# A nanobody against the RecX regulatory protein of Ligilactobacillus agilis

Target, RecX (possibly one domain of it): MQGDARKGAIEEYAARQSAYARQEERVKTIKGLVKLNFTKEQIIDFLTQNLNLSQQEADNAYNQAMATA

Starting nanobody: EVQLVESGGGLVQPGGSLRLSCAASGGSIGDGNVGWFRQAPGKEREFVAAIDLREGILAYADSVKGRFTISADNSKNTAYLQMNSLKPEDTAVYYCAKGRDKYRVDWGQGTLVTVSS

A model of the two together, with the target as the first chain:
Amino acid sequence: MQGDARKGAIEEYAARQSAYARQEERVKTIKGLVKLNFTKEQIIDFLTQNLNLSQQEADNAYNQAMATA
Amino acid sequence: EVQLVESGGGLVQPGGSLRLSCAASGGSIGDGNVGWFRQAPGKEREFVAAIDLREGILAYADSVKGRFTISADNSKNTAYLQMNSLKPEDTAVYYCAKGRDKYRVDWGQGTLVTVSS
């Protein structure tokens, strides 16, 4: 248990907050694309090619956006 | 297959206006969806506005409603984004996008819009 453990915990907290912000913006983008009749497959293509998500991460993000109102 | 070229970006003061153009070749904009997205430094690319010319459907992100207007001219195979009442938070690289087929989306290279005093 070194001083680096405390610094690591702070860095992990900041990373989680940044991830939450990205997730919220991603949901809004996906919902917008759905409103405009972009297909699921086109949305997955966007998520993988432009946001650098893996196929599984893109599928998960899409499903999450569709599950929230 | 479809090439998209954005233009019209630049430096503008808050409250100003710009009109972006997205010229398409290798395919028609009238056969599907064309949209505008933007990416600010340190952020993920986000939806701004789009139009489906077959269905006559328009949509805007809440942050730009009332200020931005998307339109298209089929005879010029070009989509436009009129941006009015610009704010510093509108600063981003703006990308045009078009559905290529059921699976893929074509993207332009982007045009930079900077809103700054």
């Amino acid at each position: 248990m070194q001083g680096d453990a405390r610094k690591g915990a702070i860095e992990e907290y900041a990373a989680r907050q940044s991830a939450y912000a990205r997730q919220e913006e991603r949901v809004k983008t996906i919902k917008g694309l759905v409103k405009l009749n972009f297909t699921k497959e086109q949305i997955i293509d966007f998520l993988t090619q432009n946001l650098n998500l893996s196929q599984q991460e893109a599928d998960n993000a899409y499903n999450q956006a569709m599950a929230t109102a | 297959e479809v090439q998209l070229v954005e233009s019209g970006g630049g430096l503008v003061q808050p409250g100003g206006s710009l009109r972006l153009s997205c010229a398409a070749s290798g395919g028609s904009i009238g056969d599907g969806n064309v949209g505008w997205f933007r990416q600010a430094p340190g952020k993920e690319r986000e939806f701004v506005a789009a139009i489906d010319l077959r269905e006559g459907i328009l949509a805007y992100a809440d942050s730009v409603k009332g200020r931005f207007t998307i339109s298209a001219d089929n005879s010029k195979n070009t989509a436009y984004l009129q941006m009015n009442s610009l704010k510093p938070e509108d600063t981003a690289v703006y990308y045009c996008a078009k559905g290529r087929d059921k699976y893929r989306v074509d993207w332009g290279q982007g045009t930079l819009v900077t809103v700054s005093s």

RecX proteins are known as regulators of the recombinase RecA. Residues of both chains are numbered sequentially along the sequences shown. Every structure here is modelled, and every change in binding is a computer's forecast that no experiment has checked.

## The site

The nanobody sits against two target helices and the loop joining them. The first helix offers Glu25, Arg26, Thr29, Leu33 and Leu36; the loop offers Asn37, Phe38 and Thr39; the second helix offers Glu41, Gln42, Asp45, Phe46, Asn50 and Leu51. The surface is thus a greasy strip bordered by charged and polar groups.

In the starting model, the nanobody's framework covers much of the helical surface. Phe37 packs on target Leu33, Phe47 on Thr29 and Leu36, and Arg45 and Trp107 on Phe46 and Asn50. Glu44 forms a salt bridge with target Arg26, while Glu46 lies near target Glu25, a like charge. CDR1 and CDR2 reach Leu36 and Phe38, and CDR3 runs along the loop and the second helix.

Each design below edits the running best, which changes only when a design is predicted to improve on it.

## I57K

Ile57, in CDR2, makes only marginal contact with target Lys35. The edit replaces a greasy side chain with a long, positively charged one.

I57K is expected neither to help nor to hurt, and the running best stands. Lys57 finds no lasting partner on the target. Since Ile57 contributes little here, there is probably little to lose.

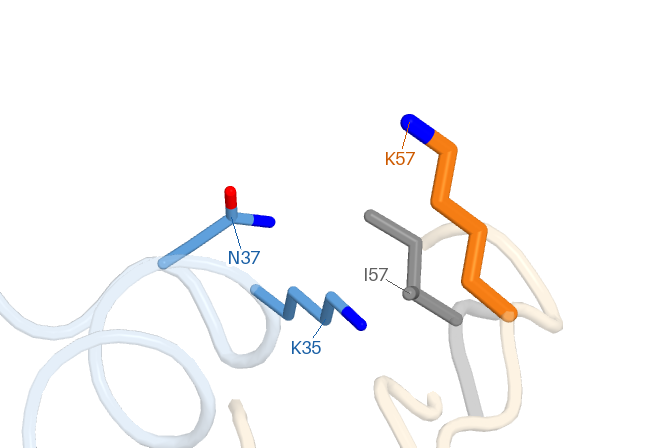
I57K in close-up, with the old side chain gray, the new one orange, and target residues Lys35 and Asn37 blue. Only one of the repeated predictions is pictured each time, with dashes for its possible hydrogen bonds; the text goes by what most predictions agree on, which may be fewer bonds.

## N33V

Asn33, in CDR1, uses its side chain to hydrogen-bond to the backbone of target Leu36 and also packs on Phe38. Valine keeps some bulk but gives up the polar group.

The edit is expected to hurt, so Asn33 stays. The model does not place Val33 dependably. Valine cannot make the side-chain hydrogen bond, but whether that loss causes the decline is unclear.

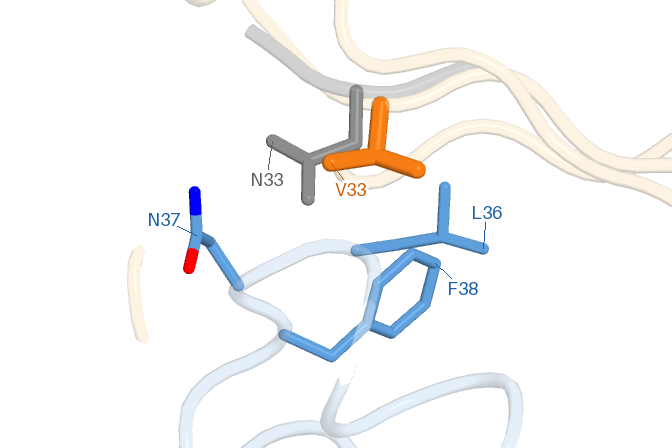
N33V in close-up, with target residues Leu36, Asn37 and Phe38.

## V105L

Val105, in CDR3, packs on target Phe38 and Gln42. Leucine is also hydrophobic, but slightly larger.

This design is expected to help, and Leu105 joins the running best. The new residue keeps both packing contacts, and its backbone gains a hydrogen bond to target Asp45. Elsewhere, Ala50 now packs on Phe38. The extra hydrophobic bulk probably suits this greasy patch.

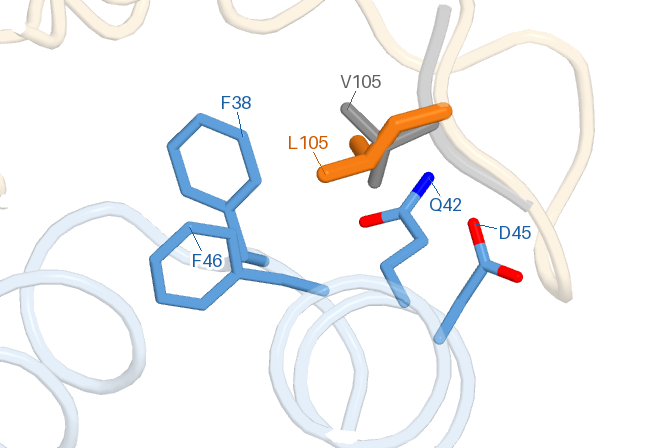
V105L in close-up, with target residues Phe38, Gln42, Asp45 and Phe46.

## D52E with K102R

Asp52, in CDR2, packs on target Leu36 and hydrogen-bonds to Asn37. Lys102, in CDR3, hydrogen-bonds to Thr39 through its backbone. Both edits preserve charge: D52E lengthens an acid, and K102R exchanges one base for another.

Together they are expected to leave binding about where it was, and neither is kept. Glu52 still packs on Leu36 and Asn37 but loses the hydrogen bond. Arg102 keeps its backbone bond and adds a salt bridge with target Glu41, while Ala50 loses Phe38. Gains and losses may offset each other, though the pair cannot show how much each edit matters.

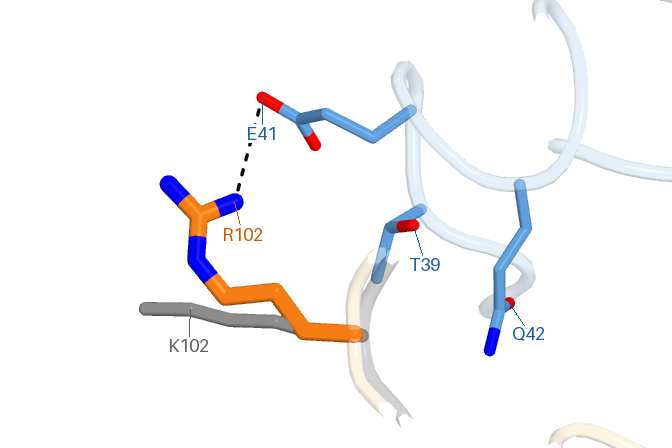
K102R in close-up, with target residues Thr39, Glu41 and Gln42.

## A59G

Ala59, in CDR2, packs its small side chain on target Leu36. Glycine removes that side chain altogether.

The edit is expected to help, and Gly59 enters the running best. This happens even though contact with Leu36 shrinks to almost nothing and Asn33 loses its hydrogen bond to the Leu36 backbone. The contacts do not explain the gain; one possibility is that the smaller residue relieves crowding.

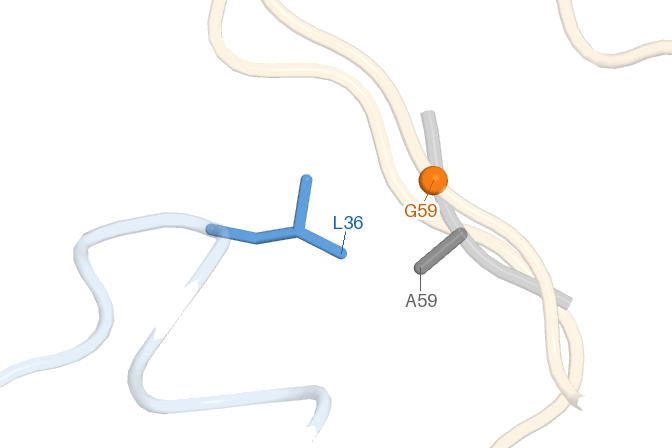
A59G in close-up, with target residue Leu36.

## G59F

Gly59 now lies beside target Leu36 with hardly any contact. Phenylalanine tests the opposite extreme at this position, a large aromatic ring.

The swap is expected to hurt, and Gly59 remains. Phe59 does pack on target Gly32 and Leu36, but Phe47 loses Leu36 and Ala50 loses Phe38. The likely reason is size: the ring gains its own contacts at the expense of its neighbors'.

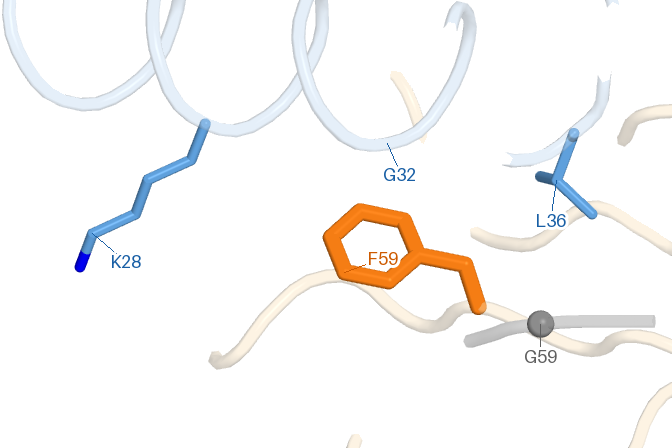
G59F in close-up, with target residues Lys28, Gly32 and Leu36.

## A50L with I57V

Both CDR2 residues touch target Leu36 in the running best, and Ala50 also packs on Phe38. A50L adds bulk, while I57V trims a little away.

The pair is expected to hurt badly and is dropped. Neither new side chain has a position the model can vouch for. Leucine may be too large for the space alanine fills, but the two edits were not separated, so the blame cannot be assigned.

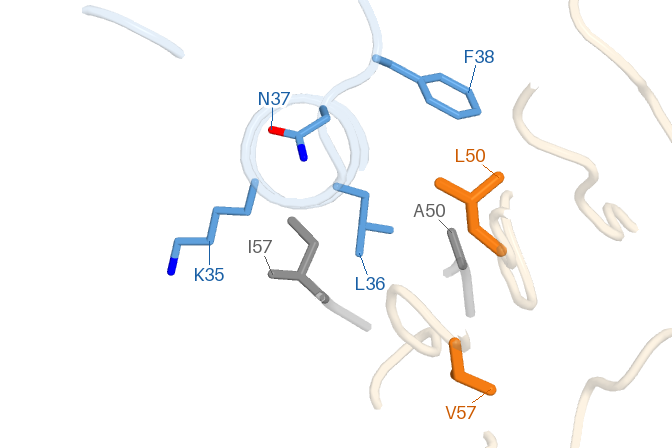
A50L and I57V in close-up, with target residues Lys35, Leu36, Asn37 and Phe38.

## K102L with Y103K

In CDR3, Lys102 holds target Thr39 through a backbone hydrogen bond, and Tyr103 packs on Glu41. K102L removes a charge, and Y103K introduces one next to an acidic target residue.

Predicted binding hardly moves, and the running best is unchanged. Leu102 keeps the backbone bond and also packs on Thr39; Lys103 still packs on Glu41. With the main contacts preserved, a neutral result is unsurprising.

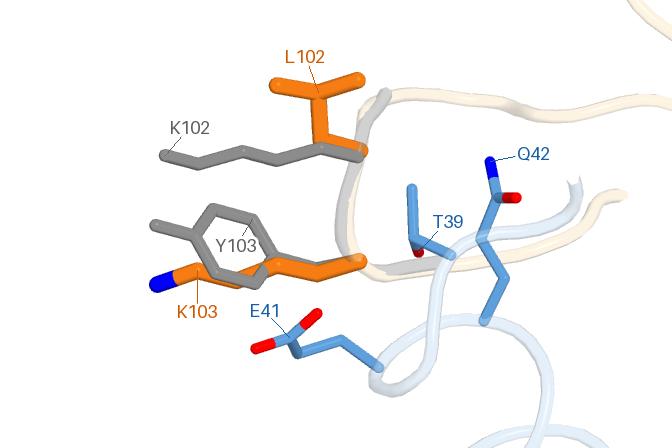
K102L and Y103K in close-up, with target residues Thr39, Glu41 and Gln42.

## K102H with L105W

Lys102 again starts with its backbone bond to target Thr39. Leu105 packs on Phe38 and Gln42, with a backbone hydrogen bond to Asp45. The edits bring in two rings, histidine at 102 and the much larger tryptophan at 105.

A large loss is predicted, and both edits are discarded. The model cannot settle either new residue against the target. Tryptophan's size may be more than the site around Leu105 can take, although histidine's share remains unknown.

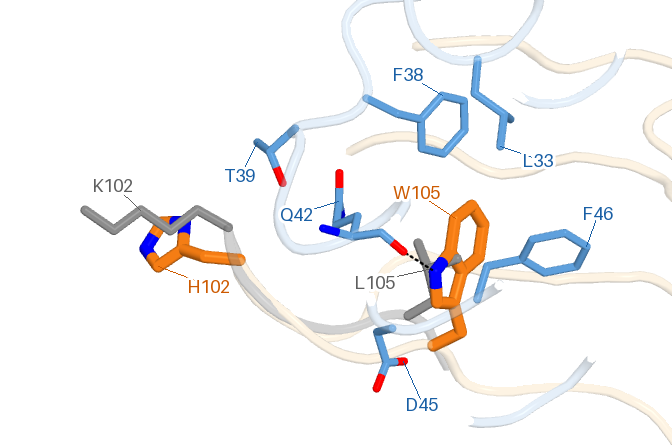
L105W and K102H in close-up, with target residues Leu33, Phe38, Thr39, Gln42, Asp45 and Phe46.

## G59E with L105Y

Gly59 still only grazes target Leu36, while Leu105 keeps its packing and its backbone bond to Asp45. G59E adds a charged side chain in CDR2, and L105Y puts a polar-tipped aromatic ring in CDR3.

This combination, too, is expected to hurt badly, leaving the running best as it was. Neither Glu59 nor Tyr105 settles into a trustworthy position. Glutamate brings charge and bulk beside a greasy leucine, and tyrosine is larger than leucine; either could contribute, and the design cannot tell them apart.

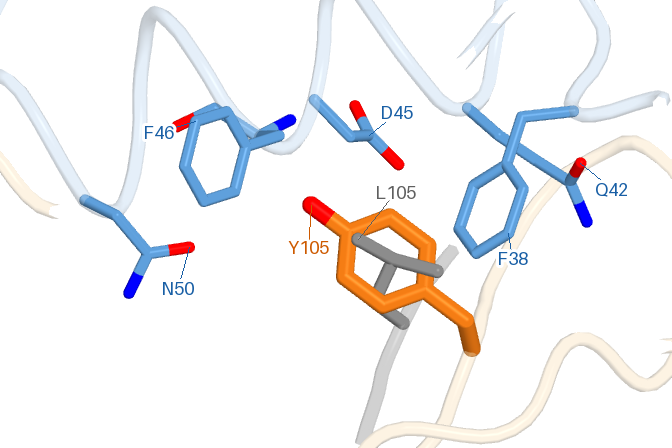
L105Y in close-up, with target residues Phe38, Gln42, Asp45, Phe46 and Asn50.

## Y103K

Tyr103 packs on target Glu41. Here the lysine seen earlier beside K102L is tried alone.

No real change is expected, so Tyr103 stays. Lys103 packs on Glu41 as the tyrosine did. Its positive charge is compatible with the acidic neighbor, but that brings no clear predicted advantage.

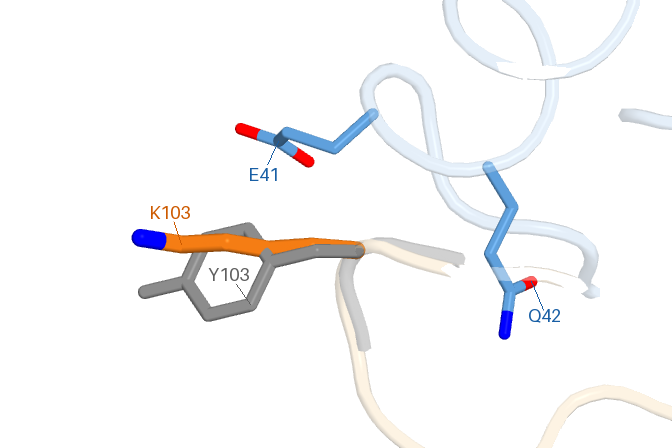
Y103K in close-up, with target residues Glu41 and Gln42.

## K102D with Y103D

Lys102 contributes its backbone bond to target Thr39, and Tyr103 its packing on Glu41. This design makes both positions acidic.

The double edit is expected to hurt and is not kept. Asp102 loses its steady hold on the target. Asp103 gains hydrogen bonds to Thr39 and Gln42 but sits close to Glu41, a like charge. Nearby, Arg100 gains a backbone bond to Gln42, while Asp101 loses its own and Arg104 no longer packs on Asp45. Repulsion between Asp103 and Glu41 is a plausible factor, though the edits share the result.

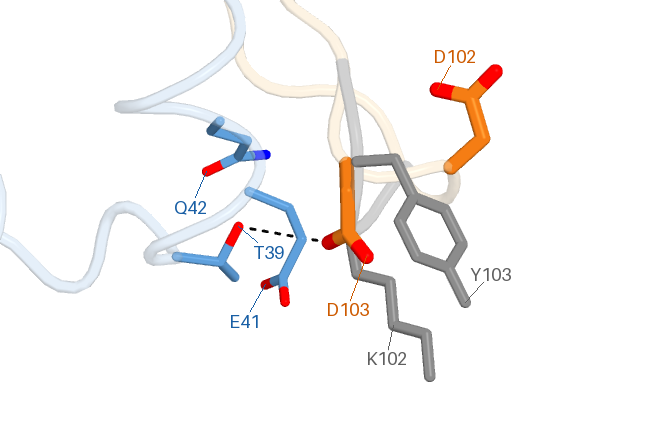
Y103D and K102D in close-up, with target residues Thr39, Glu41 and Gln42.

## N33P with K102E

Asn33 now hydrogen-bonds through its side chain to the backbone of target Asn37 and packs on Phe38. Lys102 has its usual backbone bond to Thr39. N33P installs a rigid, nonpolar residue, and K102E reverses a charge.

The pair is expected to help, and both edits are carried forward. Pro33 keeps the packing on Phe38 without the hydrogen bond, and Glu102 retains the backbone bond to Thr39. The contacts listed show no gain that accounts for the improvement, and neither edit can claim it alone.

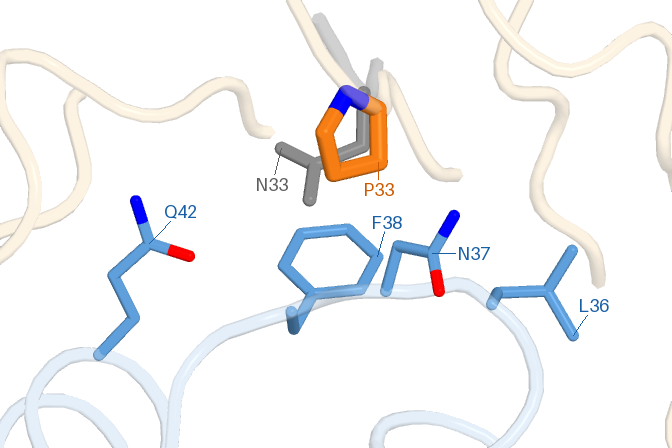
N33P in close-up, with target residues Leu36, Asn37, Phe38 and Gln42.

## G35A with L58T

Gly35, in CDR1, just reaches target Phe38, and Leu58, in CDR2, just reaches Leu36. G35A adds a methyl group; L58T makes a greasy residue smaller and more polar.

Binding is expected to improve, so Ala35 and Thr58 enter the running best. Ala35 now packs on Phe38, while Thr58 touches Leu36 no more than leucine did. Elsewhere, Glu55 gains a hydrogen bond to Asn37 and Ala50 loses Phe38. The added methyl against an aromatic ring is a reasonable source of the gain, but L58T is not ruled out.

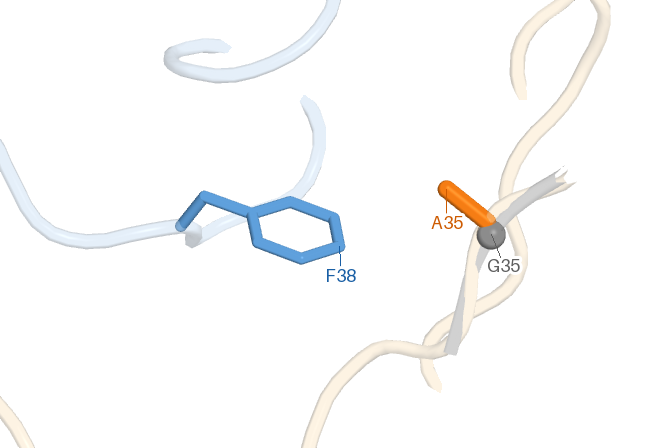
G35A in close-up, with target residue Phe38.

## I57K with G99P

Ile57 now packs on target Leu36, and Gly99, in CDR3, makes slight contact with Gln42. Lysine returns at 57, joined by proline at 99.

The outcome is expected to be level with the running best, which stays. Lys57 packs on Lys35 and Leu36 and hydrogen-bonds to the Lys35 backbone; Pro99 packs on Phe38 and Gln42; Glu46 packs on Glu25. Why these added contacts bring no predicted benefit is not evident.

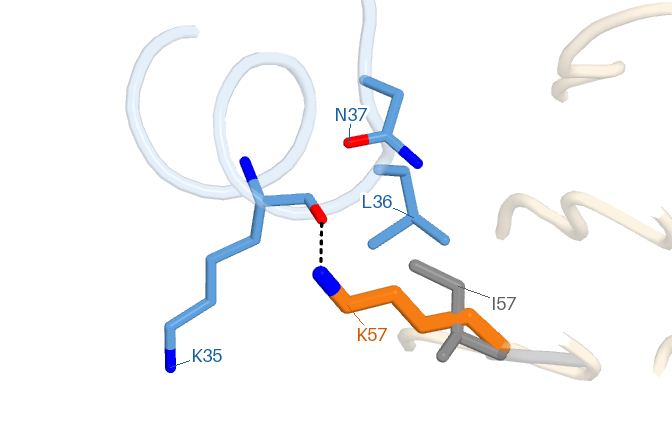
I57K in close-up, with target residues Lys35, Leu36 and Asn37.

## L53Q with G99P

Leu53, in CDR2, has no lasting contact with the target, and Gly99 only brushes Gln42. L53Q replaces a greasy side chain with a polar one, again alongside proline at 99.

Neither help nor harm is expected, and both edits are left out. Gln53 remains without a steady partner, while Pro99 packs on Phe38 and Gln42. Position 53 probably lies too far from the action to matter much.

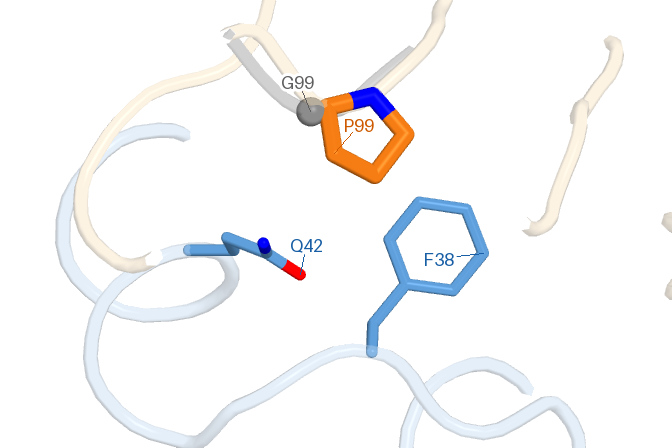
G99P in close-up, with target residues Phe38 and Gln42.

## G99P

Gly99 has its faint contact with target Gln42. Proline is now tested without a companion.

It is expected to make no real difference, and Gly99 remains. Pro99 again packs on Phe38 and Gln42, so greater contact alone does not secure a predicted gain.

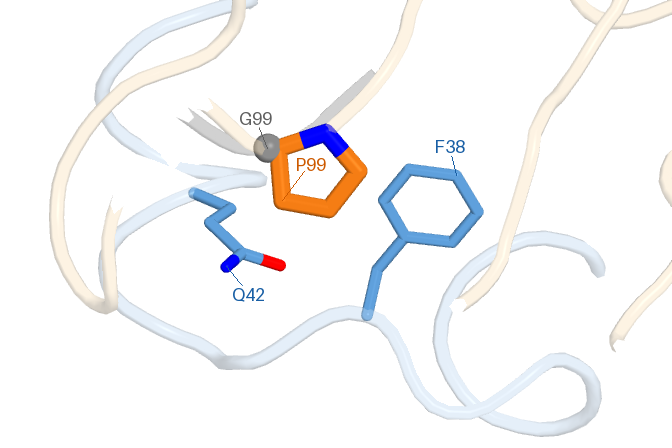
G99P in close-up, with target residues Phe38 and Gln42.

## The resulting nanobody

The overall best is the running best from G35A with L58T. It also carries V105L, A59G, N33P and K102E, and is expected to bind far better than the start.

Final nanobody: EVQLVESGGGLVQPGGSLRLSCAASGGSIGDGPVAWFRQAPGKEREFVAAIDLREGITGYADSVKGRFTISADNSKNTAYLQMNSLKPEDTAVYYCAKGRDEYRLDWGQGTLVTVSS

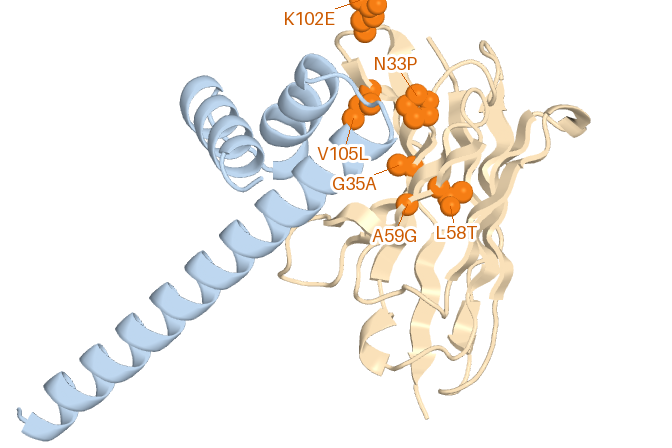
The whole final complex, with the target pale blue, the binder pale orange, and side chains that differ from the start shown as orange spheres.

## What this target wants from a binder

The predictions favor a compact, greasy center with polar anchors around it. Binder position 105 matters most clearly: leucine suits target Phe38, Gln42 and Phe46, while designs with tryptophan or tyrosine there fare far worse, though always with a second edit. Position 59 favors glycine over alanine, and phenylalanine is predicted to hurt. Small residues also look sensible at 50 and 35, with the caveat that both were edited only in pairs.

At 33, proline appears in an improved pair while valine alone is unfavorable, so being nonpolar is not enough. At 102, the backbone bond to target Thr39 seems to matter more than side-chain charge: it persists with arginine, leucine and glutamate, none of which appears in a worsened design. At 103, tyrosine or lysine is acceptable beside target Glu41, whereas aspartate is best avoided.

The framework contacts, especially Phe37, Glu44, Arg45, Phe47 and Trp107, run through the final model and were never edited, so their importance is inferred from contact alone. Positions 57 and 99 tolerate the changes tried without clear benefit. The broader lesson is to fit the greasy patch without crowding it, keep acids away from Glu41, and not mistake extra contacts for better predicted binding.